# Tuning a nanobody against ribonuclease VapC

The target is VapC, a bacterial ribonuclease best known as the toxin in VapBC toxin-antitoxin pairs. The binder is a 115-residue nanobody, numbered sequentially rather than by an antibody scheme.

Target sequence: MSFVLDASVVVAWLLDDEDDPVARAVLERLASEAALVPQAWHVEVRSALLGAERRGRLQPAQADDCLGRARELPVQTDSSPDLDRAFALARARRLSVYDALYLELALRTGTPLATLDRALTGAARAESVGLVRGSTSPDSA

Starting nanobody: EVQLVESGGGLVQAGESLRLSCAASGSIAYAFLVGWYRQPPGKQREGVAAIFFTGLTIYAESVKGRFAISKANAKNTVYLQMNSLRPEDTAVYYCKVSRSNDEYWGQGTQVTVSS

The site is mostly helical. The target's W13, L14, L27, L30, A31, L73 and P74 form a nonpolar patch, bordered by R24 and E28 on one helix, D65, R69 and E72 on another, and a strand at V75 and Q76. All structures and binding effects here are model predictions, and experiments might show something different.

Each step mutates the running best, initially the starting nanobody, and is compared with it.

## The nonpolar patch and its borders

Step 1 is F32L, in CDR1, where the binder's phenylalanine rests against the target's L27, L30, L73 and P74. By the model's reckoning, the variant is a weaker binder than the running best, so F32 stays. Leucine keeps the target's L30 and P74 but loses L27 and L73, and the binder's F53 also slips off L27. The smaller side chain probably cannot span the patch between the two helices.

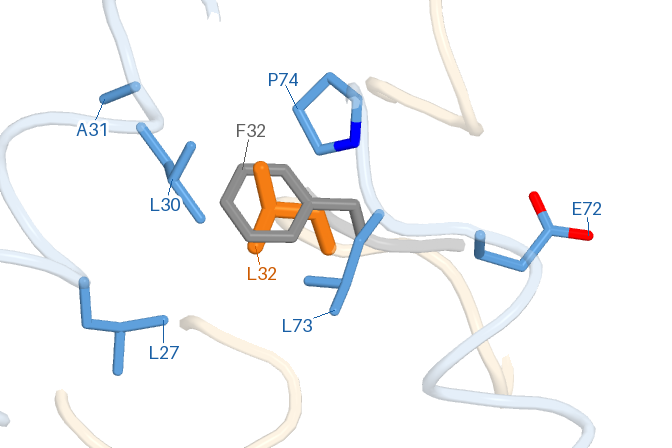
F32L near the target's L27, L30, L73 and P74, with the old side chain gray, the new one orange and target residues blue, as in all the close-ups. Only one of the repeated predictions is pictured each time, with dashes for its possible hydrogen bonds; a bond that most other predictions lack is treated as absent in the text.

Step 2 is L56Y+N101L. The binder's L56, in CDR2, touches the target's L27, while N101, in CDR3, touches P74 and hydrogen bonds to the V75 backbone. With this pair, predicted affinity rises, and the variant becomes the running best. Y56 lies along the target's R24, L27 and E28 and hydrogen bonds to E28. L101 gives up the backbone bond but covers P74, V75 and Q76. Wider coverage plausibly helps, though neither mutation can be credited separately.

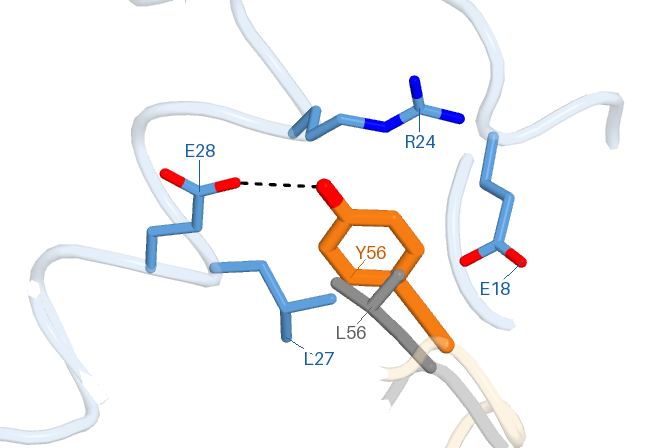
L56Y beside the target's R24, L27 and E28.

Step 3 is F52V+F53Y, both in CDR2. The binder's F52 covers the target's L27, E28 and A31. F53 nestles among W13, L14, L27, R69 and L73, with its backbone hydrogen bonded to R69. Modelled in complex with the target, the variant appears to bind far more weakly and is dropped. V52 reaches only L27. Y53 keeps the bond, adds one to the R69 backbone and touches E72, but leaves the nonpolar pocket. Its hydroxyl may not fit there, although the lost F52 contacts could matter too.

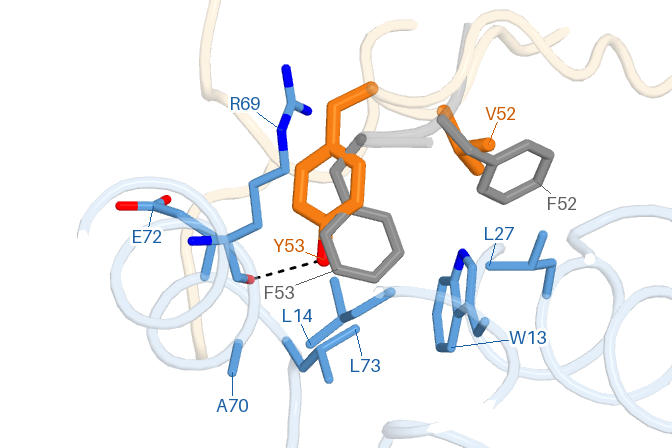
F53Y and F52V with the target's W13, L14, L27, R69, E72 and L73.

## Around the CDR2 and CDR3 contacts

Step 4 is Y59F, at a binder position with no lasting target contact. The model rates the variant about as good a binder as the running best, which keeps Y59. Phenylalanine finds no steady contact either, so the hydroxyl presumably has no job at the interface.

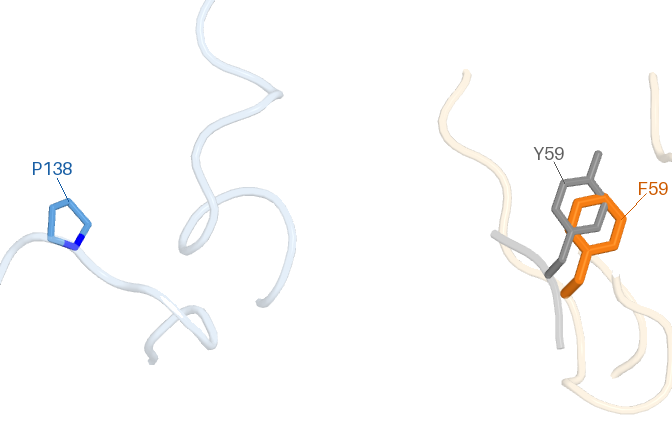
Y59F with the target's P138.

Step 5 is Y56N+R99W. The binder's Y56 spans the target's R24, L27 and E28, and R99 forms a salt bridge with E72. Predicted affinity holds roughly steady, and neither mutation is kept. N56 touches only L27, and W99 leans on E72 without the charge pairing. Meanwhile, the binder's T54 picks up L27 and its T57 backbone bonds to R24. These gains may offset the losses, or the lost polar bonds may be worth little when exposed to water.

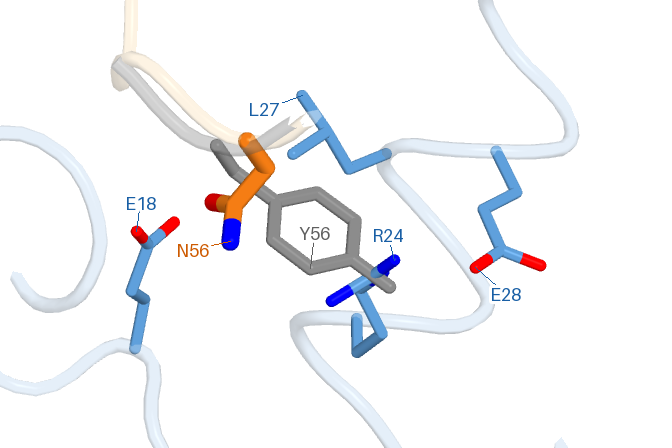
Y56N beside the target's R24, L27 and E28.

Step 6 is F53H+S100K. The binder's F53 fills the pocket by the target's W13 and L14, and S100 shares a backbone-to-backbone hydrogen bond with E72. The modelled variant seems no different as a binder, so the running best stands. H53 retains R69, including the hydrogen bond, and L73, but loses W13, L14 and L27. K100 keeps the backbone bond and lies against R71 and E72. The lysine may be compensating, or a compact ring at 53 may suffice.

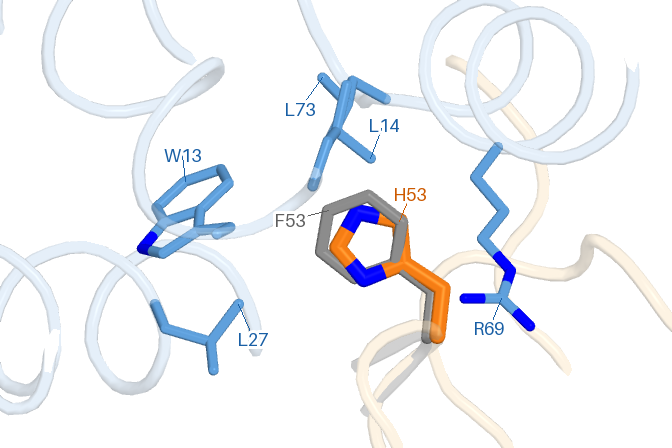
F53H among the target's W13, L14, L27, R69 and L73.

## The helix carrying E28 and A31

Step 7 is L33F, where the binder's leucine touches only the target's A31. By the model's reckoning, the variant roughly matches the running best, and L33 stays. Phenylalanine also reaches only A31, while the binder's T54 gains E18 and F53 loses L27. The extra bulk apparently finds no more surface to cover.

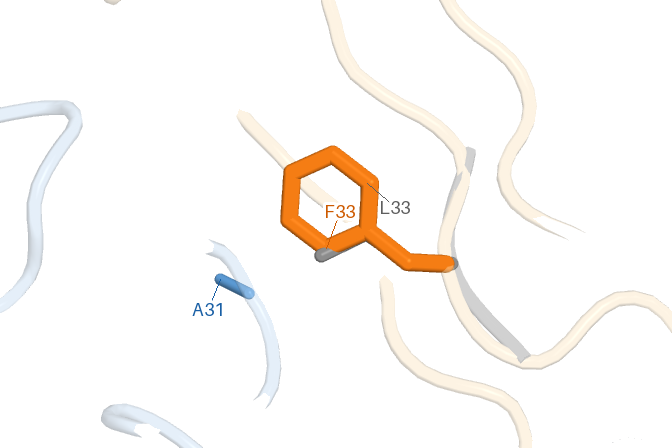
L33F next to the target's A31.

Step 8 is F52V alone, removing the binder ring that covers the target's L27, E28 and A31. Computed affinity hardly moves, and F52 is retained. Valine holds only L27, but the binder's F32 picks up A31 and T54 picks up L27, perhaps filling in. This points to F53Y, alone or combined with F52V, as the trouble in step 3.

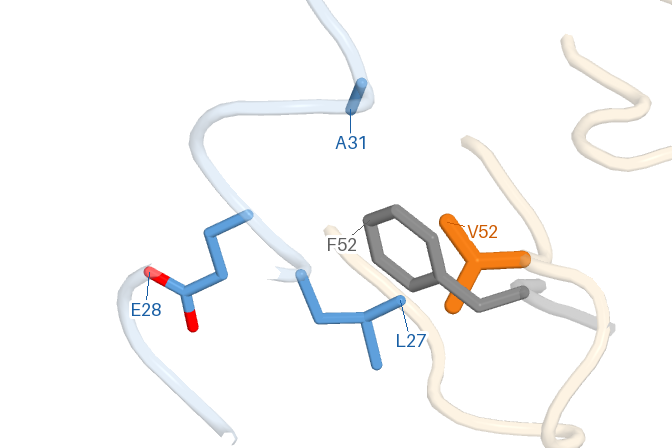
F52V facing the target's L27, E28 and A31.

## Polar contacts around the rim

Step 9 is Y30N+S100K. The binder's Y30, in CDR1, lies against the target's D65, G68 and R69 and hydrogen bonds to D65, while S100 bonds to the E72 backbone. In the modelling, this variant is a far weaker binder and is discarded. It cannot be placed reliably on the target, so there are no new contacts to read. Since S100K is tolerated in step 6, albeit alongside F53H, suspicion falls on Y30N. Asparagine is probably too short to replace a ring lying along the helix.

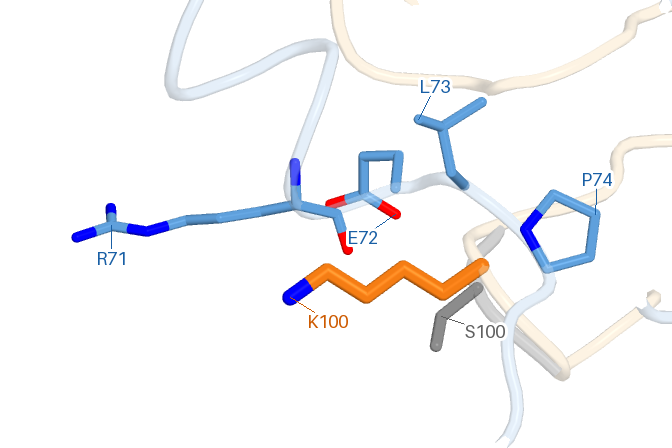
S100K near the target's R71, E72, L73 and P74, with the variant overlaid on the earlier design's pose.

Step 10 is I58K, where the binder's isoleucine only grazes the target's E28. The model predicts stronger binding, and K58 joins the running best. The lysine rests against E28 and forms a salt bridge with it, and the binder's T54 gains contact with E18. A flexible, positive side chain likely suits this acidic edge better than a short hydrocarbon.

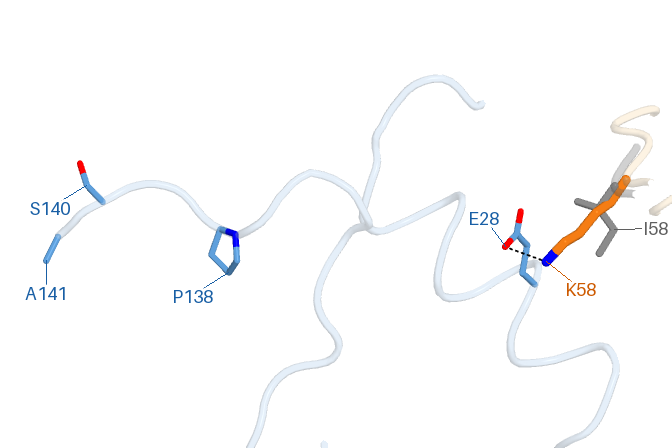
I58K with the target's E28, P138, S140 and A141.

Step 11 is S98K, in CDR3, where the binder's serine has no consistent contact with the target. Predicted affinity rises, and this mutation is carried forward too. K98 touches the target's P74 and hydrogen bonds to the backbone of its L30, A31 and E33. The carbonyls at a helix's C-terminal end lack their usual partners and carry partial negative charge. Lysine probably helps by capping them from a distance that serine cannot cover.

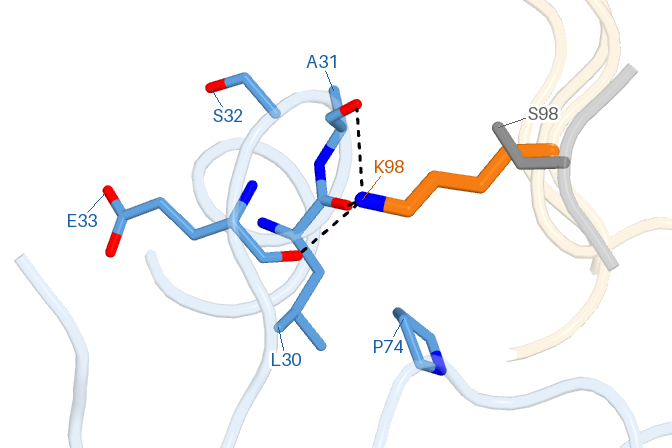
S98K near the target's L30, A31, S32, E33 and P74.

## The surfaces around L27 and P74

Step 12 is T54N. In the running best, the binder's threonine touches the target's W13 and L27. The modelled variant appears to bind about equally well, and T54 stays. Asparagine keeps W13 and loses L27. That contact comes and goes in earlier variants, so it is likely a minor one.

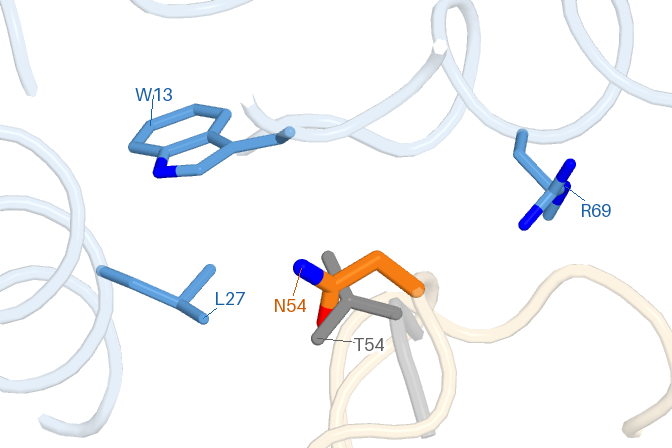
T54N with the target's W13, L27 and R69.

Step 13 is F52I+L101N. The binder's F52 covers the target's L27, E28 and A31, and L101 covers P74, V75 and Q76. By the model's reckoning, the variant is much weaker than the running best and is set aside. I52 touches only L27, and N101 returns to its original P74 contact and V75 backbone bond. The binder's T54 also loses both W13 and L27, whereas with F52V alone it gains L27. Both this shift and the reduced strand coverage could contribute, and the step does not separate them.

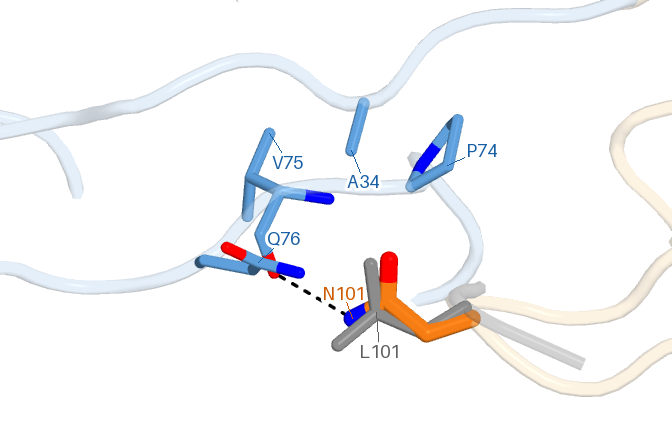
L101N beside the target's A34, P74, V75 and Q76.

Step 14 is F32I+Y56R. The binder's F32 bridges the target's L27, L30, L73 and P74, while Y56 lies along R24, L27 and E28. Predicted affinity falls sharply, so the running best is unchanged. I32 touches A31, L73 and P74 but misses L27 and L30, and R56 contacts only E28, forming a salt bridge. The binder's F52 also loses L27, and F53 loses L14 and its bond to R69. The new charge pair seemingly cannot repay such widespread loosening.

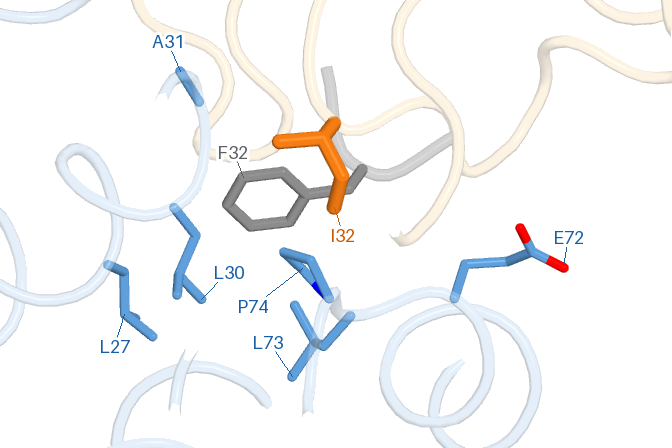
F32I among the target's L27, L30, A31, L73 and P74.

Step 15 is F32H, replacing that same binder ring over the target's L27, L30, L73 and P74. In the modelled complex, binding looks far weaker, and F32 remains. Histidine keeps all those neighbors and adds a hydrogen bond to the L27 backbone, while the binder's K98 loses its bond to A31. Contacts alone hardly explain so large a drop. Burying a polar ring among nonpolar side chains may cost more than the new bond returns.

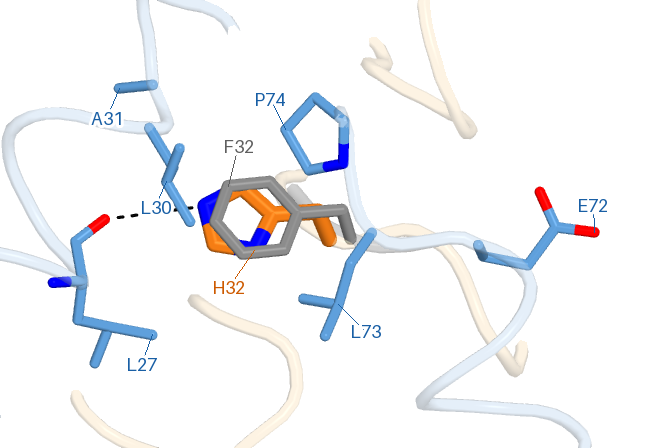
F32H among the target's L27, L30, A31, L73 and P74.

Step 16 is L33K+Y56P. The binder's L33 touches the target's A31, and Y56 covers R24, L27 and E28. The model rates the variant a far weaker binder, and it is not kept. No trustworthy binding arrangement emerges. Lysine might bring charge into a nonpolar contact, and proline might distort CDR2, but either or both could be responsible.

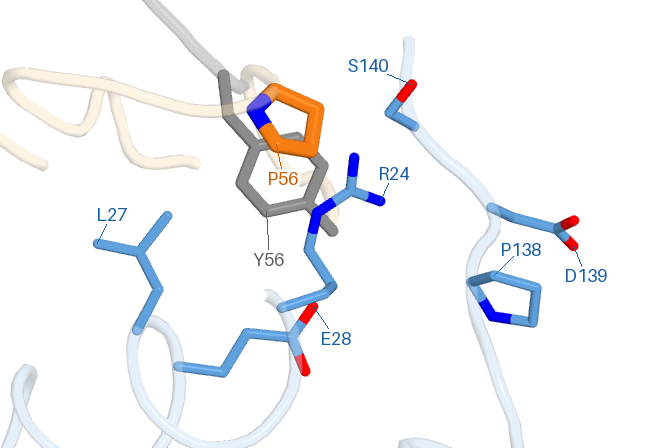
Y56P near the target's R24, L27 and E28, with the variant overlaid on the earlier design's pose.

## The assembled interface

The best design overall comes from step 11 and carries L56Y+I58K+S98K+N101L. It is predicted to bind far better than the starting nanobody, with a confidently modelled interface.

Final nanobody: EVQLVESGGGLVQAGESLRLSCAASGSIAYAFLVGWYRQPPGKQREGVAAIFFTGYTKYAESVKGRFAISKANAKNTVYLQMNSLRPEDTAVYYCKVKRSLDEYWGQGTQVTVSS

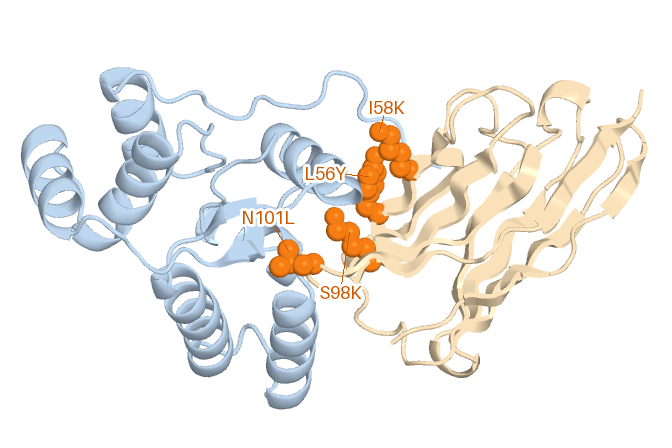
The whole final complex, with the target pale blue, the binder pale orange and the side chains that differ from the start as orange spheres.

## What this target wants

The predictions favor a large, nonpolar ring at binder position 32, spanning the target's L27, L30, L73 and P74. They also favor keeping F53 in the pocket by W13 and L14, and Y30 along the D65 helix, though both were changed only in paired mutations.

The clearest predicted gains come from binder lysines with specific partners: K58 pairs with the target's E28, and K98 caps the helix ending near A31. Y56 and L101 are favored as a pair, although asparagine at 56 is tolerated alongside R99W. Binder positions 33, 52, 54 and 59 each accept a substitution with little predicted effect.

The predictions argue against smaller or polar side chains at binder position 32, and less directly against asparagine at 30 and tyrosine at 53. The combinations F52I+L101N, F32I+Y56R and L33K+Y56P are also disfavored. Overall, they favor adding polar contacts at the rim while leaving the nonpolar center well covered.